Shaping a nanobody against a Kitasatospora recombinase domain

An arginine stands on a helix of the target, with a glutamate one turn before it, an aspartate one turn after, and a hydrophobic patch nearby. The target is a resolvase/invertase-type recombinase catalytic domain-containing protein from Kitasatospora, and the binder is a nanobody, numbered sequentially along its chain. Every structure and binding effect here is computed, and none is measured.

Target sequence: MTAPTARLAPAAYLRCFPFDPRGMAAHREALRRFANRLGLLAPTLYFDNGAPSAGVRPQLELLTRSVLDGQHRIVLVPGMWVFSTDERLARLITSTFAGANCRTVKLPDRFVSIPRPRSGSGSGARAA

Starting nanobody: QVQLVESGGGLVQVGGSLRLSCVVSGSISLLSLMGWYRQAPGKRREMVADIASSGSARYAGSVKGRFTISRDNAKKTSYLQMNNVKPEDTGVYYCRLRGAGSYWGQGTQVTVSS

A model of the two together, with the target as the first chain:
């Protein structure tokens, strides 16, 4: 019996700082709904709740390993700030993923159910 | 540019130990993986172990419990401690750096003799 074409699950990465369990839950639901809207498998979730962008981020490291191993073609995020409040560092991370054939996709604003900094222009407020 | 230099290969008796080192010259990306791969004659190059900058390590099943990978971020060096070596561990061992790019060392021969 020939198996159907295997599909790779997207990854989803989320980091809230300071620790925010309500925000984490809302973003998790939004990420799952968006993946479903795009016809993707349910995401593999990588959460560093309460971790500052300059600190240890074990789930980002695990995500990076999985991406480099070819386990994901897409990483879903609520915003690029999950990676770093320094846009240069965030671009280094997403470029690493792109080099491994994995595209980072930001949720549209309509899928975000909690207040967050304005996209792309919030400097430093979230990283600390 | 980025270069990787391996050392420590050679002849080792079955059940013996050997330690490989790999020094990176040049820039290392933020989210780098340092790893060791090996290739036996007539076989494909296979992953042996890798280690993230945090120290989180992963091993191929064939070497778990016998080999240990470590890294010194300040020295930009990875180490592969090979214990209780077996004949099937014979091959050329390559250091690899993964991240923003992918780089390989020249390889160092490990030969396990009885």

That arginine is R65, flanked by E61 and D69. The nanobody's CDR2 faces these charges, CDR1 reaches hydrophobic residues such as L68 and I93, and CDR3 meets L68 and D69. Each trial is compared with the baseline, the best design so far.

Is the nanobody a worse binder after L30P? Its L30, in CDR1, rests against target I93.

Prediction: No, it binds about the same, and the baseline stands. Proline touches target L92 instead, apparently trading one hydrophobic contact for a comparable one.

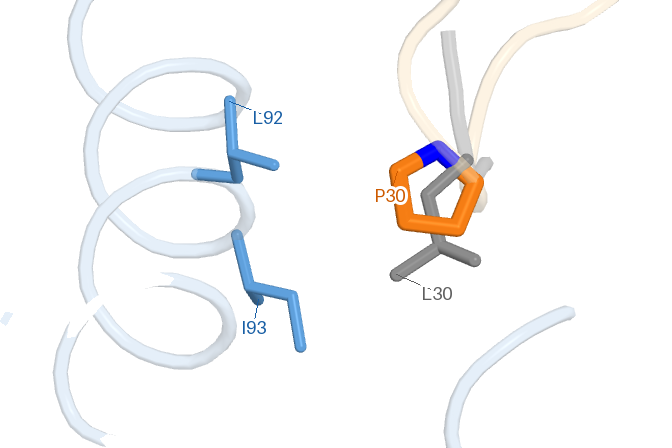
L30P beside target L92 and I93, with the old side chain gray, the new one orange and target residues blue. Here and below, any dashes link polar atoms that lie close in one sampled model; only those that persist from model to model count as bonds in the text.

Does S56N improve recognition of the target? Binder S56, in CDR2, hydrogen-bonds to target R65, including through the backbone.

Prediction: Yes, recognition improves, and S56N enters the baseline. Asparagine keeps the same bonds. Its longer amide may meet the arginine more comfortably, though the contacts alone do not explain the gain.

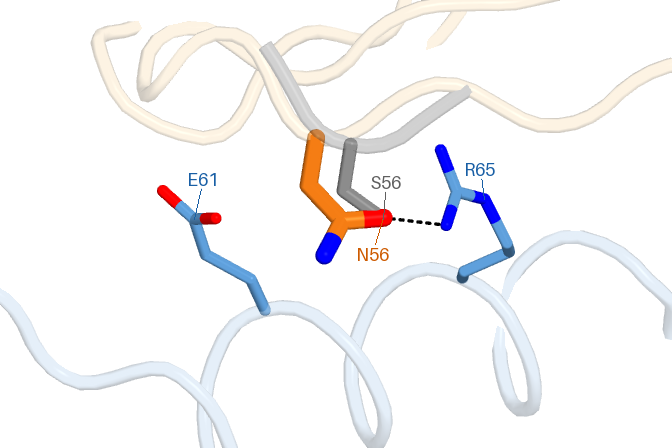
S56N with target E61 and R65.

Good or bad for binding: L30F together with L33V? In the current baseline, CDR1's L30 has no consistent partner, while L33 lies against target R65 and L68.

Prediction: Good, and both mutations are carried forward. F30 reaches target I93, and V33 retains L68. Binder L31 also gains target T96, and binder A52 gains E61. A larger side chain at one spot and a smaller one at the other may seat the loop better, but neither can be credited alone.

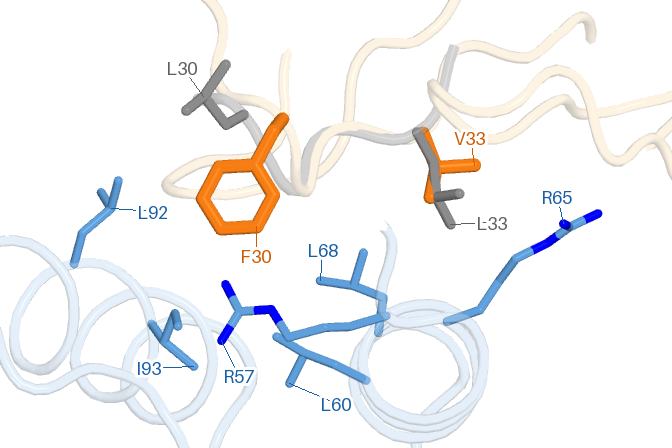
L30F and L33V with target R57, L60, R65, L68, L92 and I93.

Is L31I a gain, a loss or a wash? Binder L31, in CDR1, nestles against target T64, I93 and T96.

Prediction: A wash, so leucine stays. Isoleucine gives up T64 but holds I93 and T96, which seems to be enough for a hydrophobic side chain of the same size.

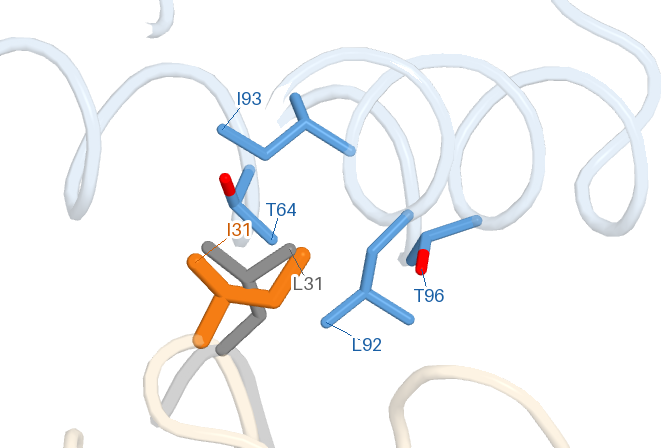
L31I with target T64, L92, I93 and T96.

Would L31V make binding worse or better? It shortens the same leucine, which spans target T64, I93 and T96.

Prediction: Worse, and the mutation is dropped. Valine reaches only T96, and a new contact between binder F30 and target L92 does not compensate. Since isoleucine is tolerated, the likely problem is lost reach toward I93 rather than branching near the backbone.

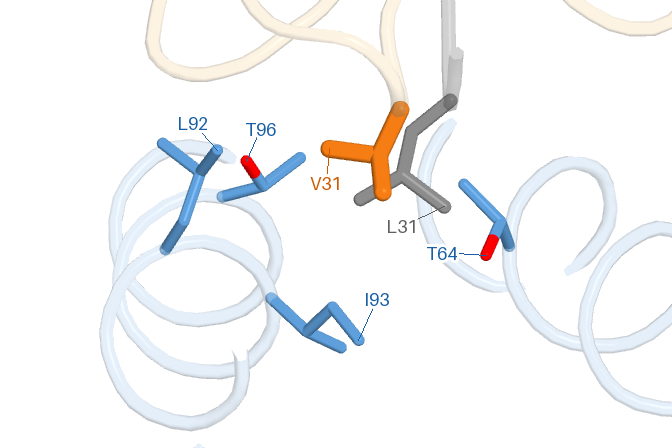
L31V with target T64, L92, I93 and T96.

With V33T and R58Q, does the nanobody become less sticky toward the target? Binder V33 touches target L68. Binder R58, in CDR2, forms a salt bridge with D69 and lies against R65 despite their like charges.

Prediction: Yes, far less sticky, and neither mutation is kept. The variant has no reliably modelled position on the target. Losing the salt bridge or putting a hydroxyl beside a leucine could each hurt, and this trial cannot separate them.

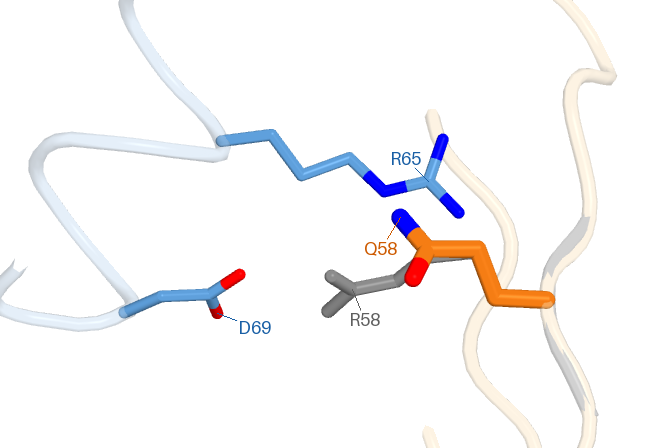
R58Q with target R65 and D69, the variant overlaid on the earlier design's pose.

Is the nanobody a worse binder after D50N? Its D50, in CDR2, makes a salt bridge with target R65 while sitting near the similarly charged D69.

Prediction: Yes, it binds far worse, so aspartate stays. Asparagine has nearly the same shape and still hydrogen-bonds to R65, but it is neutral. The attraction to R65 probably outweighs any repulsion from D69.

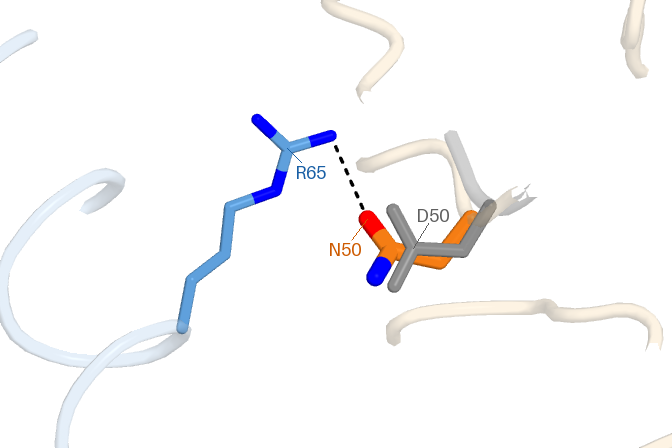
D50N with target R65.

Do R98H and A100N together improve recognition? In CDR3, R98 lies along target L68, hydrogen-bonds to its backbone and forms a salt bridge with D69. A100 only grazes target T96.

Prediction: No, recognition worsens, and both are set aside. H98 keeps only the packing against L68, while N100 brushes L92 and T96. Elsewhere, binder V33 loses L68, and S54 and N56 each lose a hydrogen bond, to target E61 and R65 respectively. The shorter, largely neutral histidine is a plausible cause, but the pair leaves that unproven.

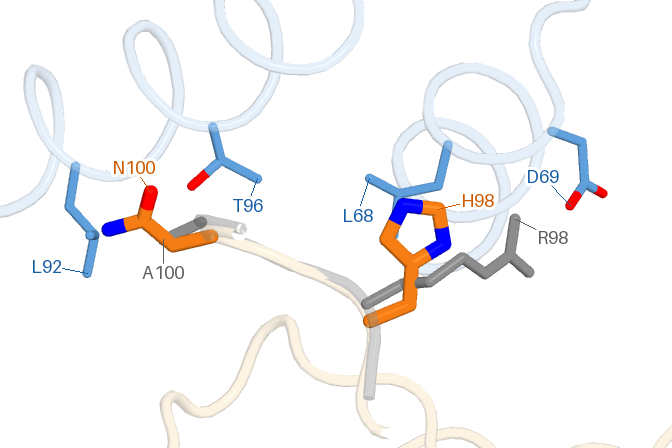
R98H and A100N with target L68, D69, L92 and T96.

Good or bad for binding: D50G? This removes the binder side chain that pairs with target R65 and sits close to D69.

Prediction: Very bad, and D50 remains. No dependable binding arrangement emerges. Glycine and asparagine both lack the negative charge, which suggests that this charge helps anchor the nanobody.

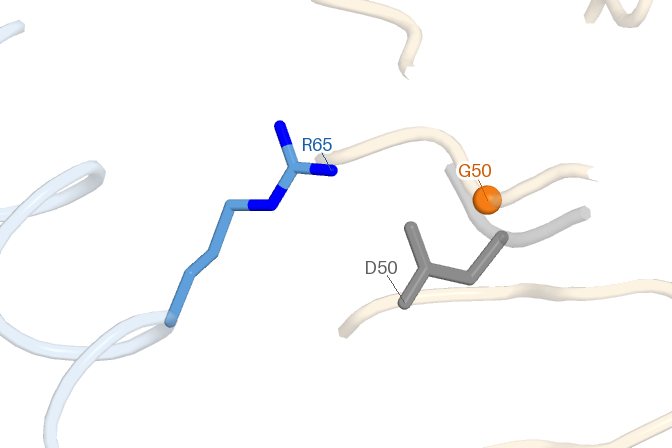
D50G with target R65.

Is A52N a gain, a loss or a wash? Binder A52, in CDR2, sits against target E61.

Prediction: A gain, and A52N joins the baseline. Asparagine makes only glancing contact with E61, L62 and R65. Binder F30 picks up target L60 and binder N56 picks up L62, while V33 lets go of L68. A modest polar side chain may suit these charged surroundings, and the benefit may come through its neighbours settling differently.

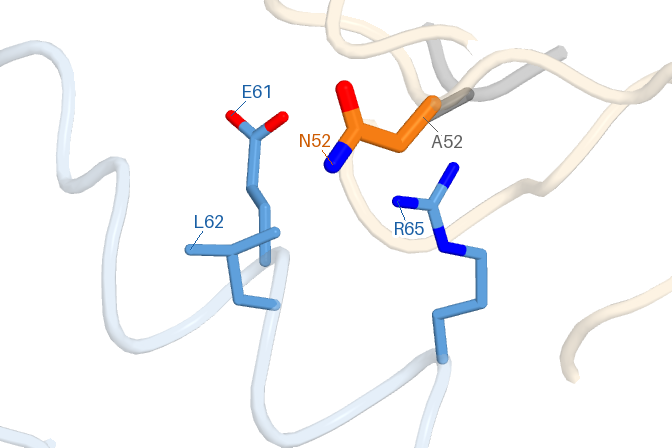
A52N with target E61, L62 and R65.

Would S29T make binding worse or better? Binder S29, in CDR1, just skims target L92.

Prediction: Neither, so serine stays. Threonine, with its extra methyl group, sits more fully against L92, but that contact appears to add little.

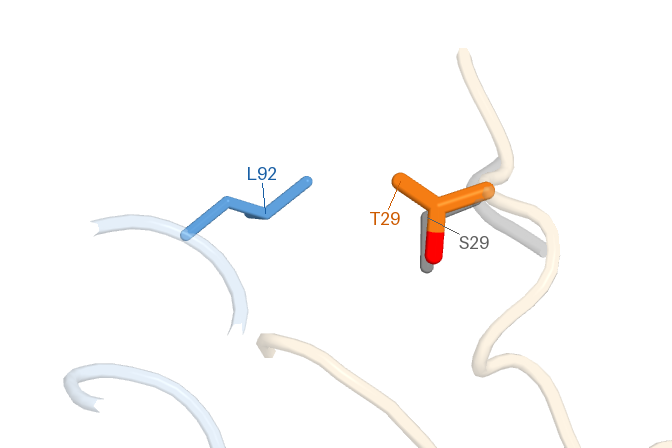
S29T with target L92.

With R58Q alone, does the nanobody become less sticky? Binder R58 still lies against target R65 and pairs with D69.

Prediction: Yes, far less sticky, and arginine is retained. Again the complex cannot be modelled with confidence. Neutral glutamine would relieve the repulsion from R65, so the salt bridge to D69 probably matters more. R58Q could therefore account for the earlier loss alongside V33T, whose own effect remains unknown.

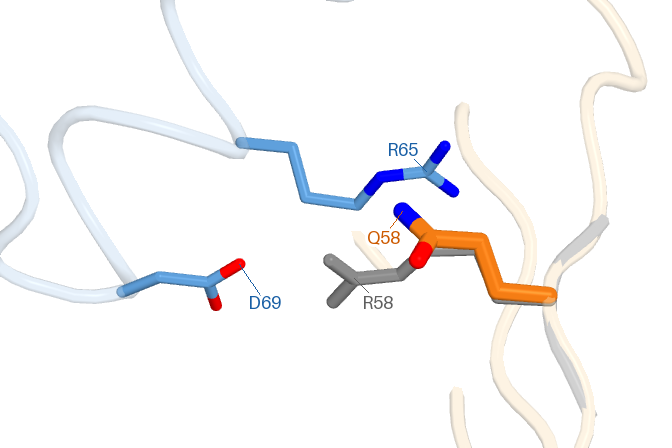
R58Q with target R65 and D69, the variant superimposed on the earlier design's pose.

Is the nanobody a worse binder after N52Y? Its N52 lightly touches target E61, L62 and R65.

Prediction: Yes, it binds far worse, and N52 stays. Tyrosine presses against E61 and T64. Binder F30 shifts from target L60 to L92, V33 shifts from R65 to L68, and L31 loses T64, although N56 gains a hydrogen bond to E61. The bulky ring seems to push CDR1 out of its preferred seat.

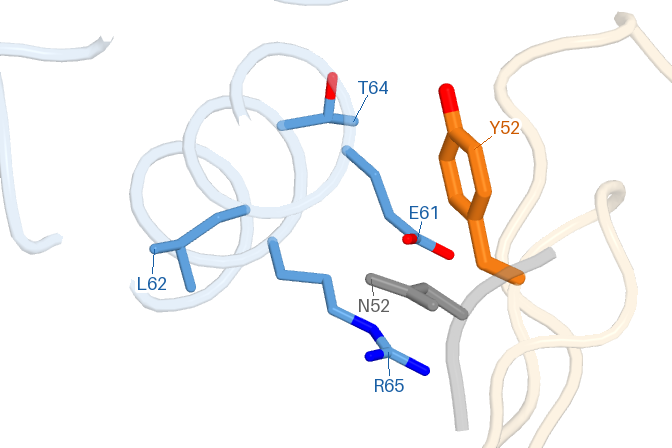
N52Y with target E61, L62, T64 and R65.

Does S53R improve recognition? Binder S53, in CDR2, hydrogen-bonds to target E61, including through the backbone.

Prediction: No, recognition is essentially unaffected, and the baseline holds. Arginine only brushes E61, forming no salt bridge, and target L60 passes from binder F30 to L31. The serine's bonds look dispensable, perhaps because neighbouring S54 also bonds to E61.

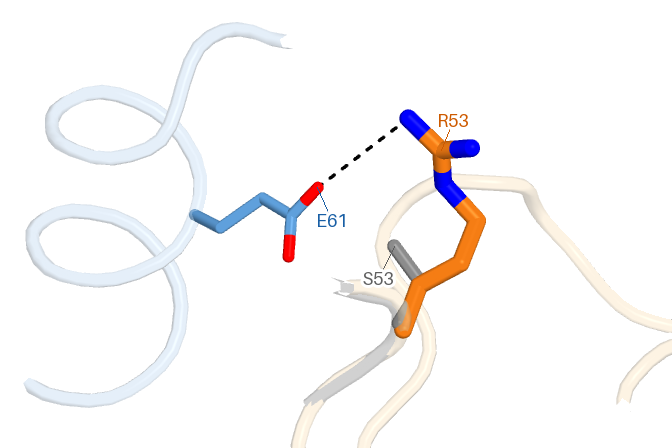
S53R with target E61.

Good or bad for binding: S53G? This strips the side chain from the same serine that bonds to target E61.

Prediction: Neither good nor bad, so S53 is left in place. Glycine keeps just a faint contact with E61, and binder L31 exchanges target T96 for L60. With both a long side chain and none tolerated, the position appears permissive.

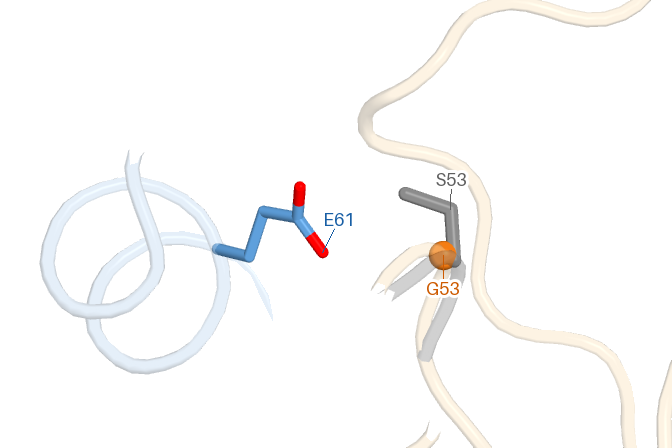
S53G with target E61.

Is A100T a gain, a loss or a wash? Binder A100, in CDR3, has only a passing contact with target T96.

Prediction: A wash, and alanine stays. Threonine skims L92 and T96, probably too lightly to matter.

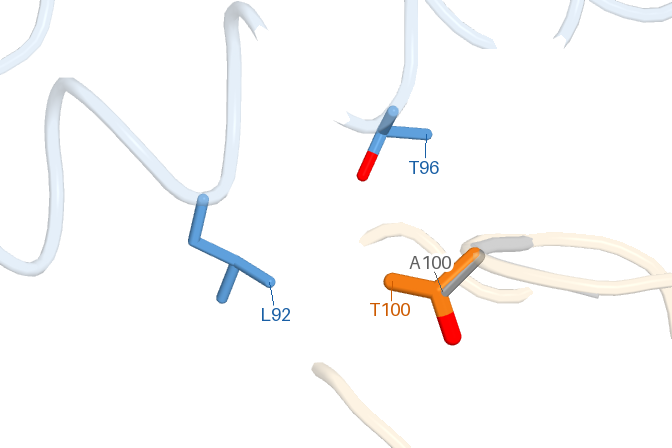
A100T with target L92 and T96.

Would N52F make binding worse or better? It replaces the binder asparagine that grazes target E61, L62 and R65.

Prediction: Worse, and the baseline is unchanged. Like tyrosine, phenylalanine lies against E61 and T64. Binder S29 and F30 gain target L92, but F30 loses L60, V33 loses R65, and S54 loses a backbone hydrogen bond to E61. Both rings do harm, which points to bulk, though the contacts do not clearly explain why tyrosine costs more.

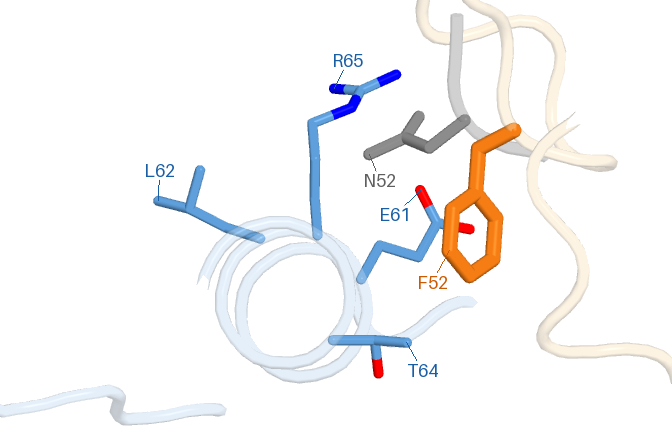
N52F with target E61, L62, T64 and R65.

The best design overall carries L30F, L33V, A52N and S56N. It is predicted to bind far better than the starting nanobody, with a confidently modelled interface.

Final nanobody: QVQLVESGGGLVQVGGSLRLSCVVSGSISFLSVMGWYRQAPGKRREMVADINSSGNARYAGSVKGRFTISRDNAKKTSYLQMNNVKPEDTGVYYCRLRGAGSYWGQGTQVTVSS

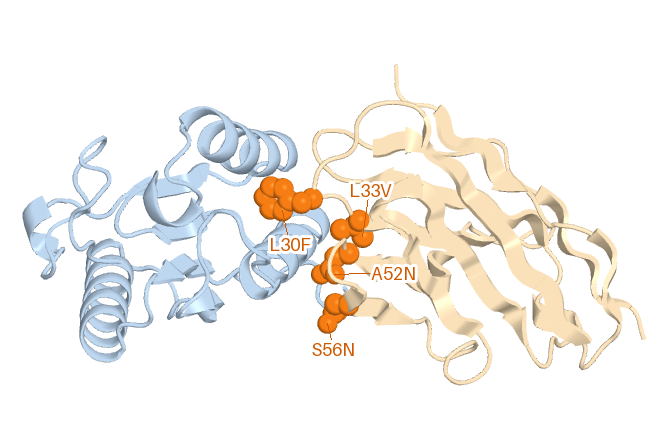
The whole final complex, with the target pale blue, the binder pale orange and the side chains that differ from the start as orange spheres.

What does this target want from a binder? Above all, the predictions favor complementary charges: aspartate at binder position 50 for target R65, and arginine at 58 for D69. Arginine at 98, which meets L68 and D69, also looks worth keeping, though it is changed only as part of a pair. Around these, they favor asparagine at 56, bonding to R65, and at 52, beside E61. Binder S54 supplies hydrogen bonds to E61 but is never varied.

In CDR1, the predictions favor leucine or isoleucine at 31, long enough to reach target I93, and the combination of phenylalanine at 30, against L60 and I93, with valine at 33, against R65. Positions 29, 53 and 100 accept the single substitutions tried without a predicted benefit. The changes to avoid are neutralizing 50 or 58, shortening 31 to valine, and placing an aromatic ring at 52.